Client: The target is NADH-quinone oxidoreductase subunit E from Pectinatus.

Target sequence: MIEDSSKFELTDELKIKIDKILDDHHHDFTQIVGVLIDVQDEIPQHYIPKVVAFYIAEKLPLKLSVIYDCITFYDALSEKPRGRYPIEICDSIACKVNNNEFLLGALKDLLGIDFGTVTYDGRFTIEKVSCFGACDRAPAVRINKIVYGPLKTKEQVRSLLEQFV

Starting nanobody: QVQLVETGGGLVQAGGSLRLSCATSGFIDGVIAEGWYRQAPGKERELVASINDDGGTNYADSVKGRFTISRDNAKNTISLEMNSLKPDDTAVYYCNIARMVGGFENNWGQGTQVTVSS

A model of the two together, with the target as the first chain:
């Protein structure tokens, strides 16, 4: 089930966890990055929703803009659901004619996710991106700035995914 | 590199008052929060008081109502007014200025000794 980020609910259970994390860090602004990482780890989709960022900003306290500066600067933090290994698939017309639909279908089937969600183990997200210049290797993905392709069978895709632990 | 200088420490009788000041060596860009920390012998450094760039403050429970942090932007200083001092307040006090300049950055002073005698 894909959750709409605009409908994320800051439950009382999550508030209790966040309050404990803030207390463990002594409401100390020098520990803000550690606070954000610990809170992100308590959220199933491994990101900092807006309502959570606002809650932390008020309780620490720090300006909300500082919270977002941290999130955008540090690769370990995300304001959107994001896995440890974002799998980038090209959304250009050239890639569509080179059978990217097979590749997308194989990824969704093997990982059990759609766009905007993270695998249960936190490893993968699938992201549509602008062309990254690998149409001659299509169908291809880019993971951590490295292009992998052509990926013409589901077993090739499975073998690739198993390399990312 | 940001350089911070704490002043105002010293020896004081219990129940007395001190004012600590932290000055910088010029203009500091990207400041997001400032604070006072203390470390007693054999203990970890702990937050005493902080102030963020829009004026939000935070105080350790042990100093609430007795200590007041303030910022003077014209003088580029932050201050800690310490009233009703107790022997348990004895520590080296450090100033910290946090910046967001391409990343989160903590800048610490060398510290000033505060000793509260009974």
């Amino acid at each position: 089930m894909i959750e709409d980020s605009s409908k994320f609910e800051l439950t009382d259970e999550l508030k209790i966890k966040i309050d404990k994390i803030l207390d463990d860090h002594h409401h100390d602004f020098t520990q803000i990055v550690g606070v954000l990482i610990d809170v992100q780890d308590e959220i199933p989709q491994h990101y900092i929703p807006k309502v959570v960022a606002f809650y932390i900003a008020e309780k620490l306290p720090l300006k909300l803009s500082v919270i977002y500066d941290c999130i955008t600067f540090y690769d370990a933090l995300s304001e959107k659901p994001r896995g440890r290994y974002p799998i980038e698939i090209c959304d250009s017309i050239a890639c569509k004619v080179n059978n990217n639909e097979f590749l997308l279908g194989a990824l969704k089937d093997l990982l059990g996710i759609d766009f905007g969600t993270v695998t249960y183990d936190g490893r993968f997200t699938i992201e549509k991106v602008s062309c990254f210049g690998a149409c001659d290797r299509a169908p291809a993905v880019r993971i951590n700035k490295i292009v992998y392709g052509p990926l013409k069978t589901k077993e090739q895709v499975r073998s690739l995914l198993e390399q990312f632990v | 590199q940001v350089q911070l200088v704490e002043t105002g420490g010293g020896l004081v009788q219990a129940g007395g008052s001190l004012r600590l000041s932290c000055a910088t060596s010029g203009f500091i860009d990207g400041v997001i929060a400032e604070g006072w920390y203390r470390q007693a012998p054999g203990k970890e450094r702990e937050l005493v008081a902080s102030i963020n760039d829009d004026g939000g403050t935070n105080y350790a429970d042990s100093v609430k109502g007795r200590f007041t942090i303030s910022r003077d932007n014209a003088k580029n200083t932050i201050s800690l007014e310490m009233n009703s001092l107790k022997p348990d307040d004895t520590a080296v006090y450090y100033c910290n200025i946090a910046r967001m300049v391409g990343g989160f950055e903590n800048n610490w002073g060398q510290g000033t000794q505060v000793t509260v005698s009974s």

Consultant: All structures and binding outcomes here are computed predictions, with no experiments behind them.

Client: Numbering sequentially along each chain, is the binder variant D54E, F104Y, E105K predicted to bind worse than the start?

Consultant: In CDR2, Asp54 rests against target Lys63. In CDR3, Phe104 contacts target Phe29, Thr30, Ile32 and Tyr74, while Glu105 has no steady partner. Yes, predicted binding is worse. No reliable binding arrangement emerges. The added hydroxyl may suit that largely nonpolar patch poorly, but any of the changes could be responsible.

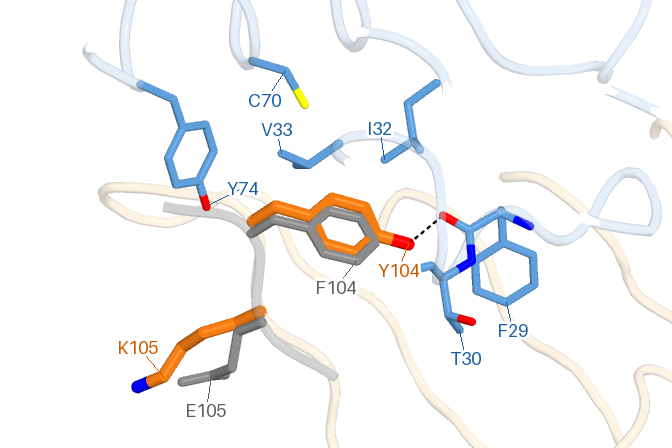
F104Y and E105K near target Phe29, Ile32 and Tyr74, with old side chains gray, new ones orange and target residues blue. The close-ups each come from a single predicted structure, whose polar contacts are dashed; the text counts only contacts that most of the models share.

Client: Should I prioritize D54R, N96Q, G102S?

Consultant: Asp54 meets target Lys63, while in CDR3 Asn96 grazes target Phe29 and Thr30, and Gly102 grazes target Phe73. No, deprioritize it; predicted binding falls sharply. The binder's placement becomes uncertain, so repulsion between arginine and the lysine is only one possible cause.

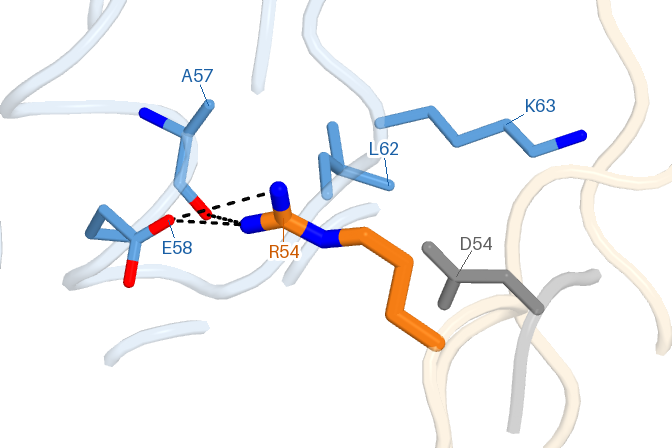
D54R beside target Glu58, Leu62 and Lys63.

Client: Is D53S expected to bind more tightly than the parent sequence?

Consultant: Asp53 in CDR2 forms a salt bridge with target Lys63. No, it is predicted to bind about as tightly, so the parent sequence stays. Serine hardly reaches the lysine, but binder Asp54 takes over the salt bridge, which probably compensates.

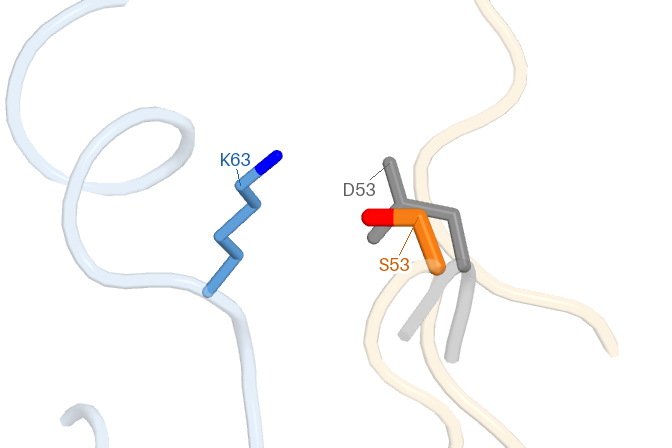
D53S beside target Lys63.

Client: Is F104R expected to bind worse?

Consultant: Phe104 lies among target Phe29, Thr30, Ile32 and Tyr74, with a backbone hydrogen bond to that tyrosine. Yes, far worse in the prediction, with no dependable complex. Burying a charge among mostly hydrophobic side chains is probably costly, since little there replaces the water it must shed.

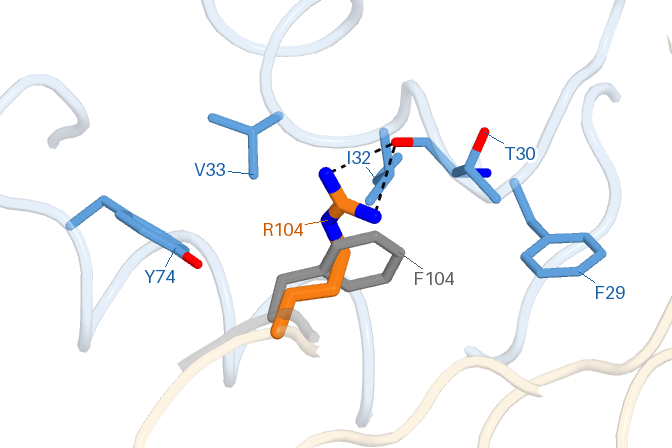
F104R with target Phe29, Thr30, Ile32 and Tyr74.

Client: Is A33D, A98L worth prioritizing?

Consultant: Ala33 in CDR1 and Ala98 in CDR3 both sit against target Phe29. No, predicted binding drops steeply. The binder finds no convincing position. The small alanines may leave room for the ring, whereas aspartate brings charge and leucine bulk, though their effects cannot be separated.

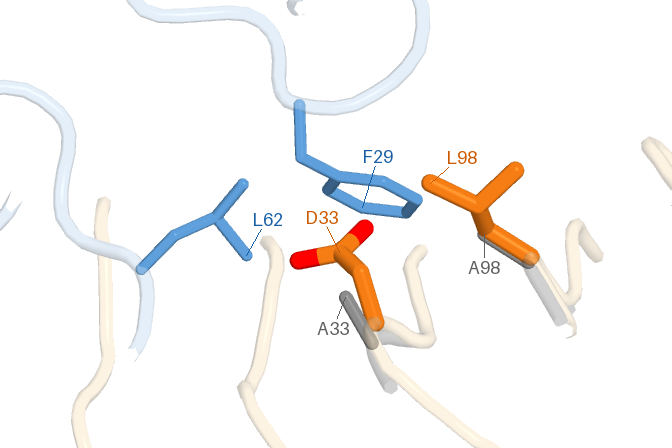
A33D and A98L overlaid on the parent's pose, near target Phe29 and Leu62.

Client: Does S50R, N52F, G103Y tighten predicted binding?

Consultant: In CDR2, Ser50 contacts target Phe29, and Asn52 brushes target Pro61, Leu62 and Lys63. Gly103 in CDR3 skims target Phe73 and Tyr74. No, it is expected to bind far less tightly. There is no trustworthy arrangement to inspect, but every replacement is larger, so crowding is plausible.

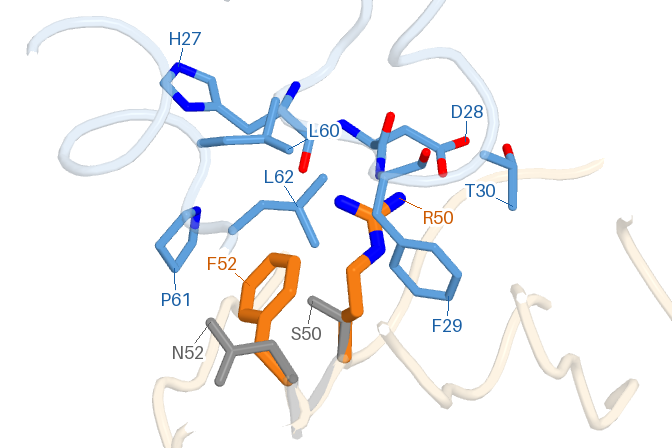
N52F and S50R overlaid on the parent's pose, near target Phe29, Pro61 and Leu62.

Client: Is A33I, N52R, D54P predicted to bind worse than the parent sequence?

Consultant: Ala33 touches target Phe29, Asn52 lies loosely along target Pro61 to Lys63, and Asp54 meets that lysine. Yes, it is predicted to be much worse, without a settled placement. Isoleucine might crowd the ring, arginine might repel the lysine, or proline might distort CDR2.

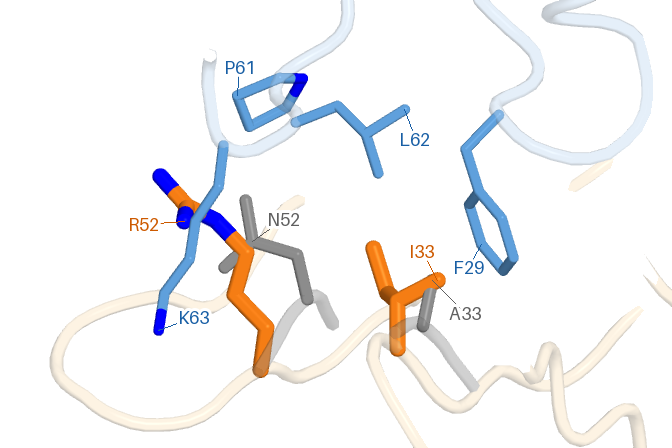
A33I and N52R with target Phe29, Pro61, Leu62 and Lys63.

Client: When choosing binders to make, should I favor S50E, N52G?

Consultant: Ser50 borders target Phe29, and Asn52 only just reaches target Pro61 to Lys63. No, computed binding falls a long way. No clear complex results. Glutamate may be unwelcome beside the ring and the target's acidic Asp28, and glycine may loosen the loop.

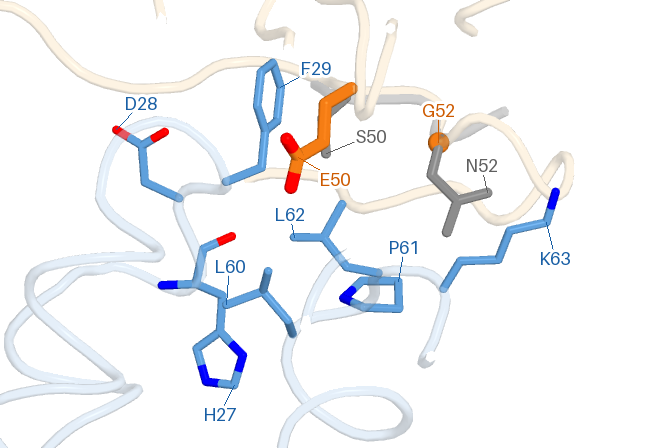
S50E and N52G overlaid on the parent's pose, near target Asp28, Phe29 and Leu62.

Client: Is I32V expected to bind more tightly?

Consultant: Ile32 in CDR1 leans on Val66 in a target helix. Yes, it is predicted to bind more tightly, and it becomes the parent sequence. Valine keeps that contact. Binder Asn58 gains a hydrogen bond to the backbone of target Leu60, and binder Phe104 trades packing against target Tyr74 for Val66 and Cys70. Being one carbon smaller may let valine ease the surrounding fit.

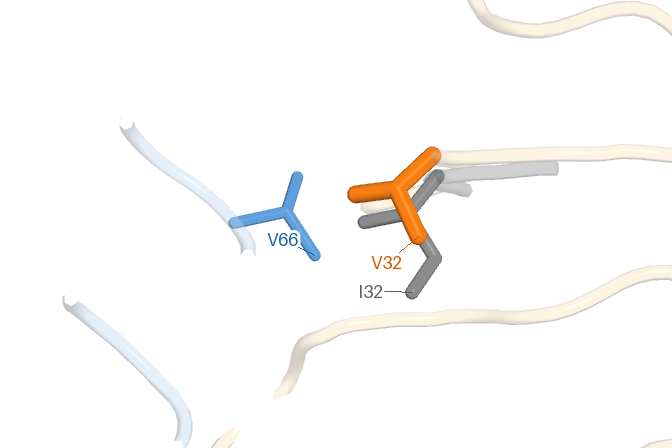
I32V beside target Val66.

Client: Is M100D, G103F predicted to bind worse than this new parent?

Consultant: Met100 in CDR3 lies across target Asp69 and Cys70, and Gly103 grazes target Phe73 and Tyr74. Yes, modelled binding is worse. Phe103 reaches target Phe73, but Asp100 sits against target Val66 and Asp69, where the like charges probably repel. CDR2 also loses its packing against target Lys63 and its bond to Leu60.

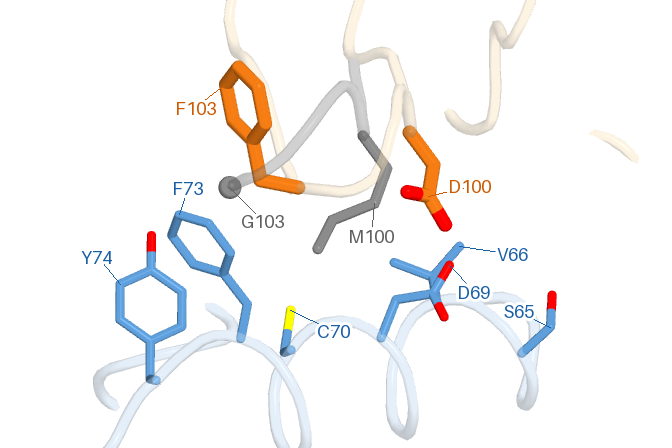
M100D and G103F with target Val66, Asp69 and Phe73.

Client: Should I prioritize N52Q, G56L?

Consultant: In CDR2, Asn52 brushes target Pro61 to Lys63, and Gly56 scarcely meets that proline. Yes, predicted binding rises, and both changes carry forward. Gln52 contacts target Leu62 and hydrogen-bonds to the Lys63 backbone, although binder Asn58 loses its bonds to the target backbone. Leu56 has no steady partner, so glutamine's longer reach is the likelier explanation, but neither change appears alone.

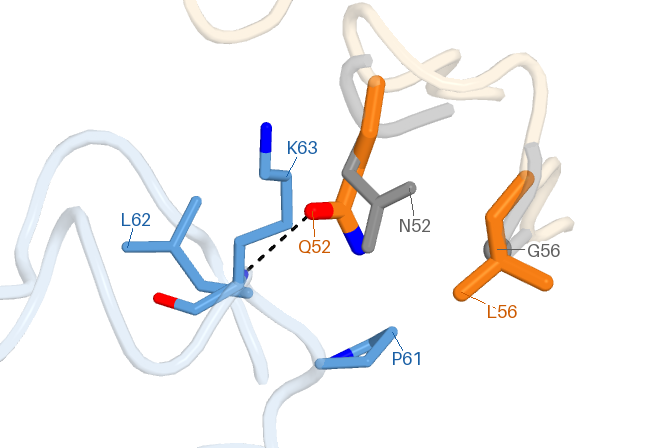
N52Q and G56L with target Pro61, Leu62 and Lys63.

Client: Does adding G102L give tighter modelled binding?

Consultant: Gly102 makes only glancing contact with target Phe73. No, expected binding is about the same, and glycine stays. Leucine also just grazes the ring, so its extra hydrophobic surface apparently goes unused.

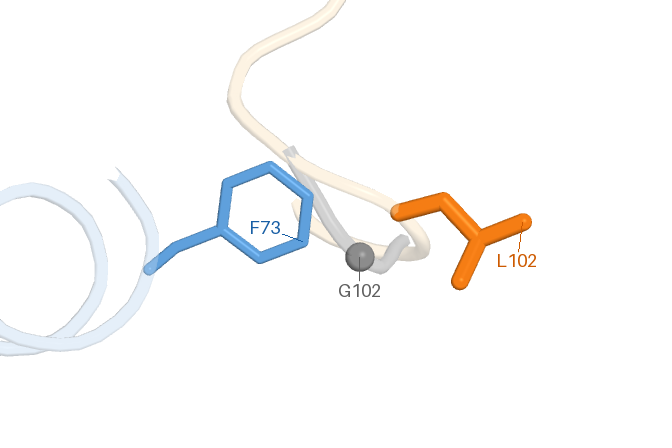
G102L beside target Phe73.

Client: Is G35S, N96V, G102S expected to bind worse?

Consultant: The old contacts are all light: Gly35 in CDR1 with target Phe29, Asn96 with target Phe29 and Thr30, and Gly102 with target Phe73. Yes, the prediction is worse. Ser35 now presses on target Phe29, Val96 loses touch with it, and Ser102 still skims target Phe73, which binder Met100 now contacts. The fit around the target's Phe29 may suffer, but the contacts give no clear explanation.

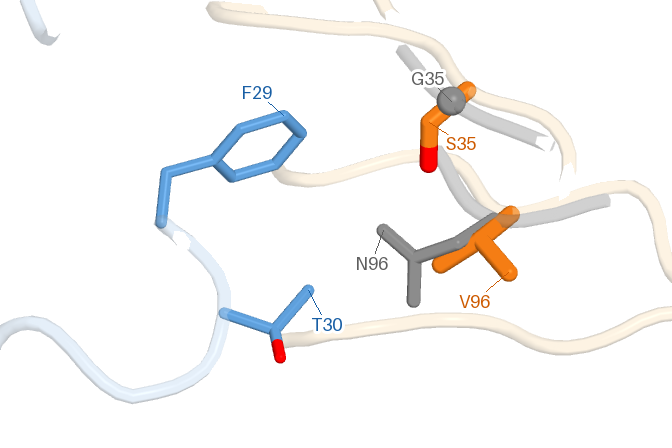
G35S and N96V near target Phe29 and Thr30.

Client: Does N106R deserve priority?

Consultant: Asn106 in CDR3 rests on target Thr30 and hydrogen-bonds to its backbone. No, predicted binding falls. Arginine preserves both interactions, but binder Tyr37 and Trp108 lose contact with that threonine, suggesting that the longer side chain disturbs its neighbors' fit.

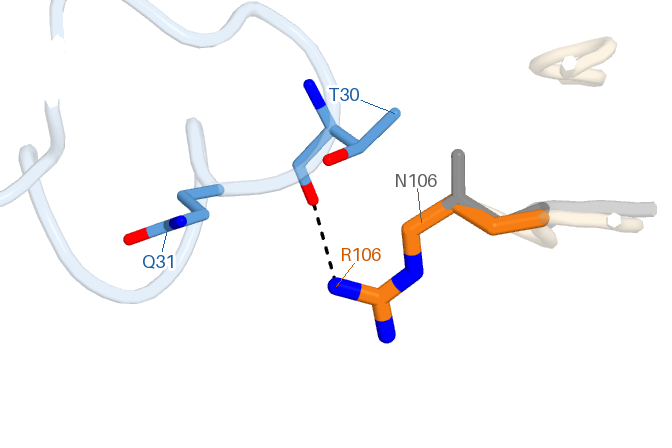
N106R beside target Thr30 and Gln31.

Client: Is A33P, N58I predicted to hold the target more tightly?

Consultant: Ala33 adjoins target Phe29, and Asn58 in CDR2 now lies against target Pro61. No, it is expected to bind far less tightly, with no reliable placement. Proline removes a backbone hydrogen-bond donor and may deform the site for the ring, though the isoleucine could also contribute.

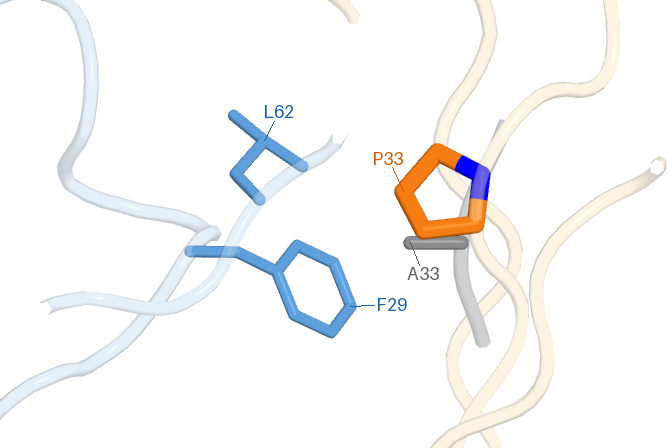
A33P near target Phe29 and Leu62.

Client: Is Q52T expected to bind worse than the parent sequence?

Consultant: Gln52 touches target Leu62 and bonds to the Lys63 backbone. No, predicted binding is about the same, so the parent is unchanged. Threonine gives up that bond but contacts target Pro61 and Leu62. Binder Leu47, Leu56 and Asn58 gain contacts with target Asp28, Pro61 and His27 respectively, which may offset the loss.

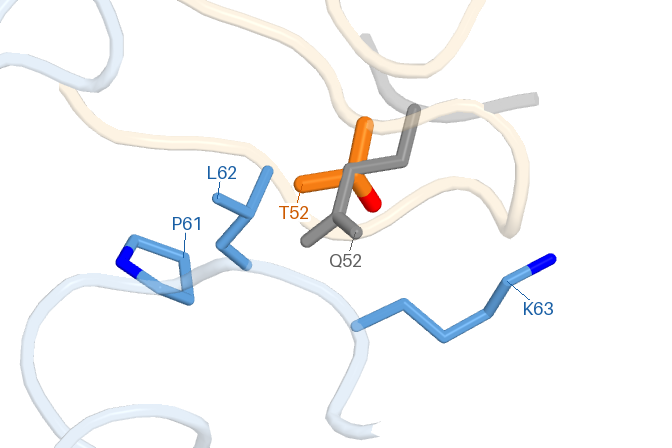
Q52T with target Pro61, Leu62 and Lys63.

Client: Should I prioritize Q52T combined with F104L and N106S?

Consultant: Gln52 meets target Leu62 and Lys63, Phe104 contacts target Phe29, Thr30, Ile32, Val66 and Cys70, and Asn106 bonds to target Thr30. Yes, predicted binding rises, and all three changes are kept. Thr52 lies against target Pro61 and Leu62, while binder Leu47 and Leu56 again reach target Asp28 and Pro61. Leu104 retains only the backbone hydrogen bond to target Tyr74, and Ser106 hardly touches target Thr30. With so much packing lost, the contacts do not explain the gain. Q52T alone is neutral, so the smaller CDR3 residues, or the combination, presumably matter.

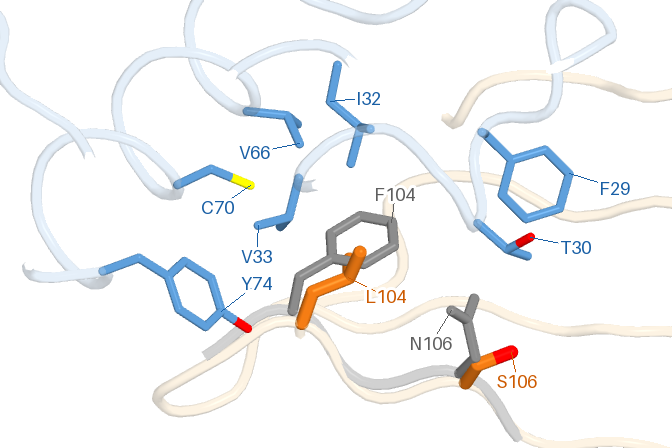
F104L and N106S with target Phe29, Thr30, Val66 and Tyr74.

Client: Which design is best overall?

Consultant: The one carrying I32V, N52T, G56L, F104L and N106S. It is predicted to bind far better than the start, with moderate confidence in its interface.

Final sequence: QVQLVETGGGLVQAGGSLRLSCATSGFIDGVVAEGWYRQAPGKERELVASITDDGLTNYADSVKGRFTISRDNAKNTISLEMNSLKPDDTAVYYCNIARMVGGLESNWGQGTQVTVSS

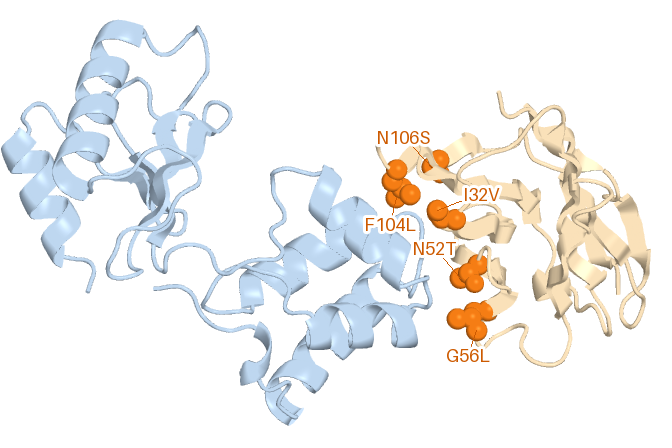
The whole final complex, with the target pale blue, the binder pale orange and side chains that differ from the start as orange spheres.

Client: What does this target want from a binder?

Consultant: The predictions favor small residues around target Phe29, namely binder Ala33, Ser50 and Ala98, with framework Tyr37 hydrogen-bonding to target Asp28. Along the target's Pro61 to Lys63 loop, they favor threonine or glutamine at binder position 52 and an aspartate at 53 or 54 to pair with the lysine. Against the target helix, they favor Val32 beside target Val66 and uncharged Met100 beside target Asp69 and Cys70. Binder position 104 bonds to target Tyr74 through its backbone and suits a nonpolar side chain, leucine in the best combination.

They argue against arginine at binder positions 104 and 106. Less certainly, because those changes come in groups, they also disfavor an acid facing target Asp69, and charge, bulk or proline around target Phe29.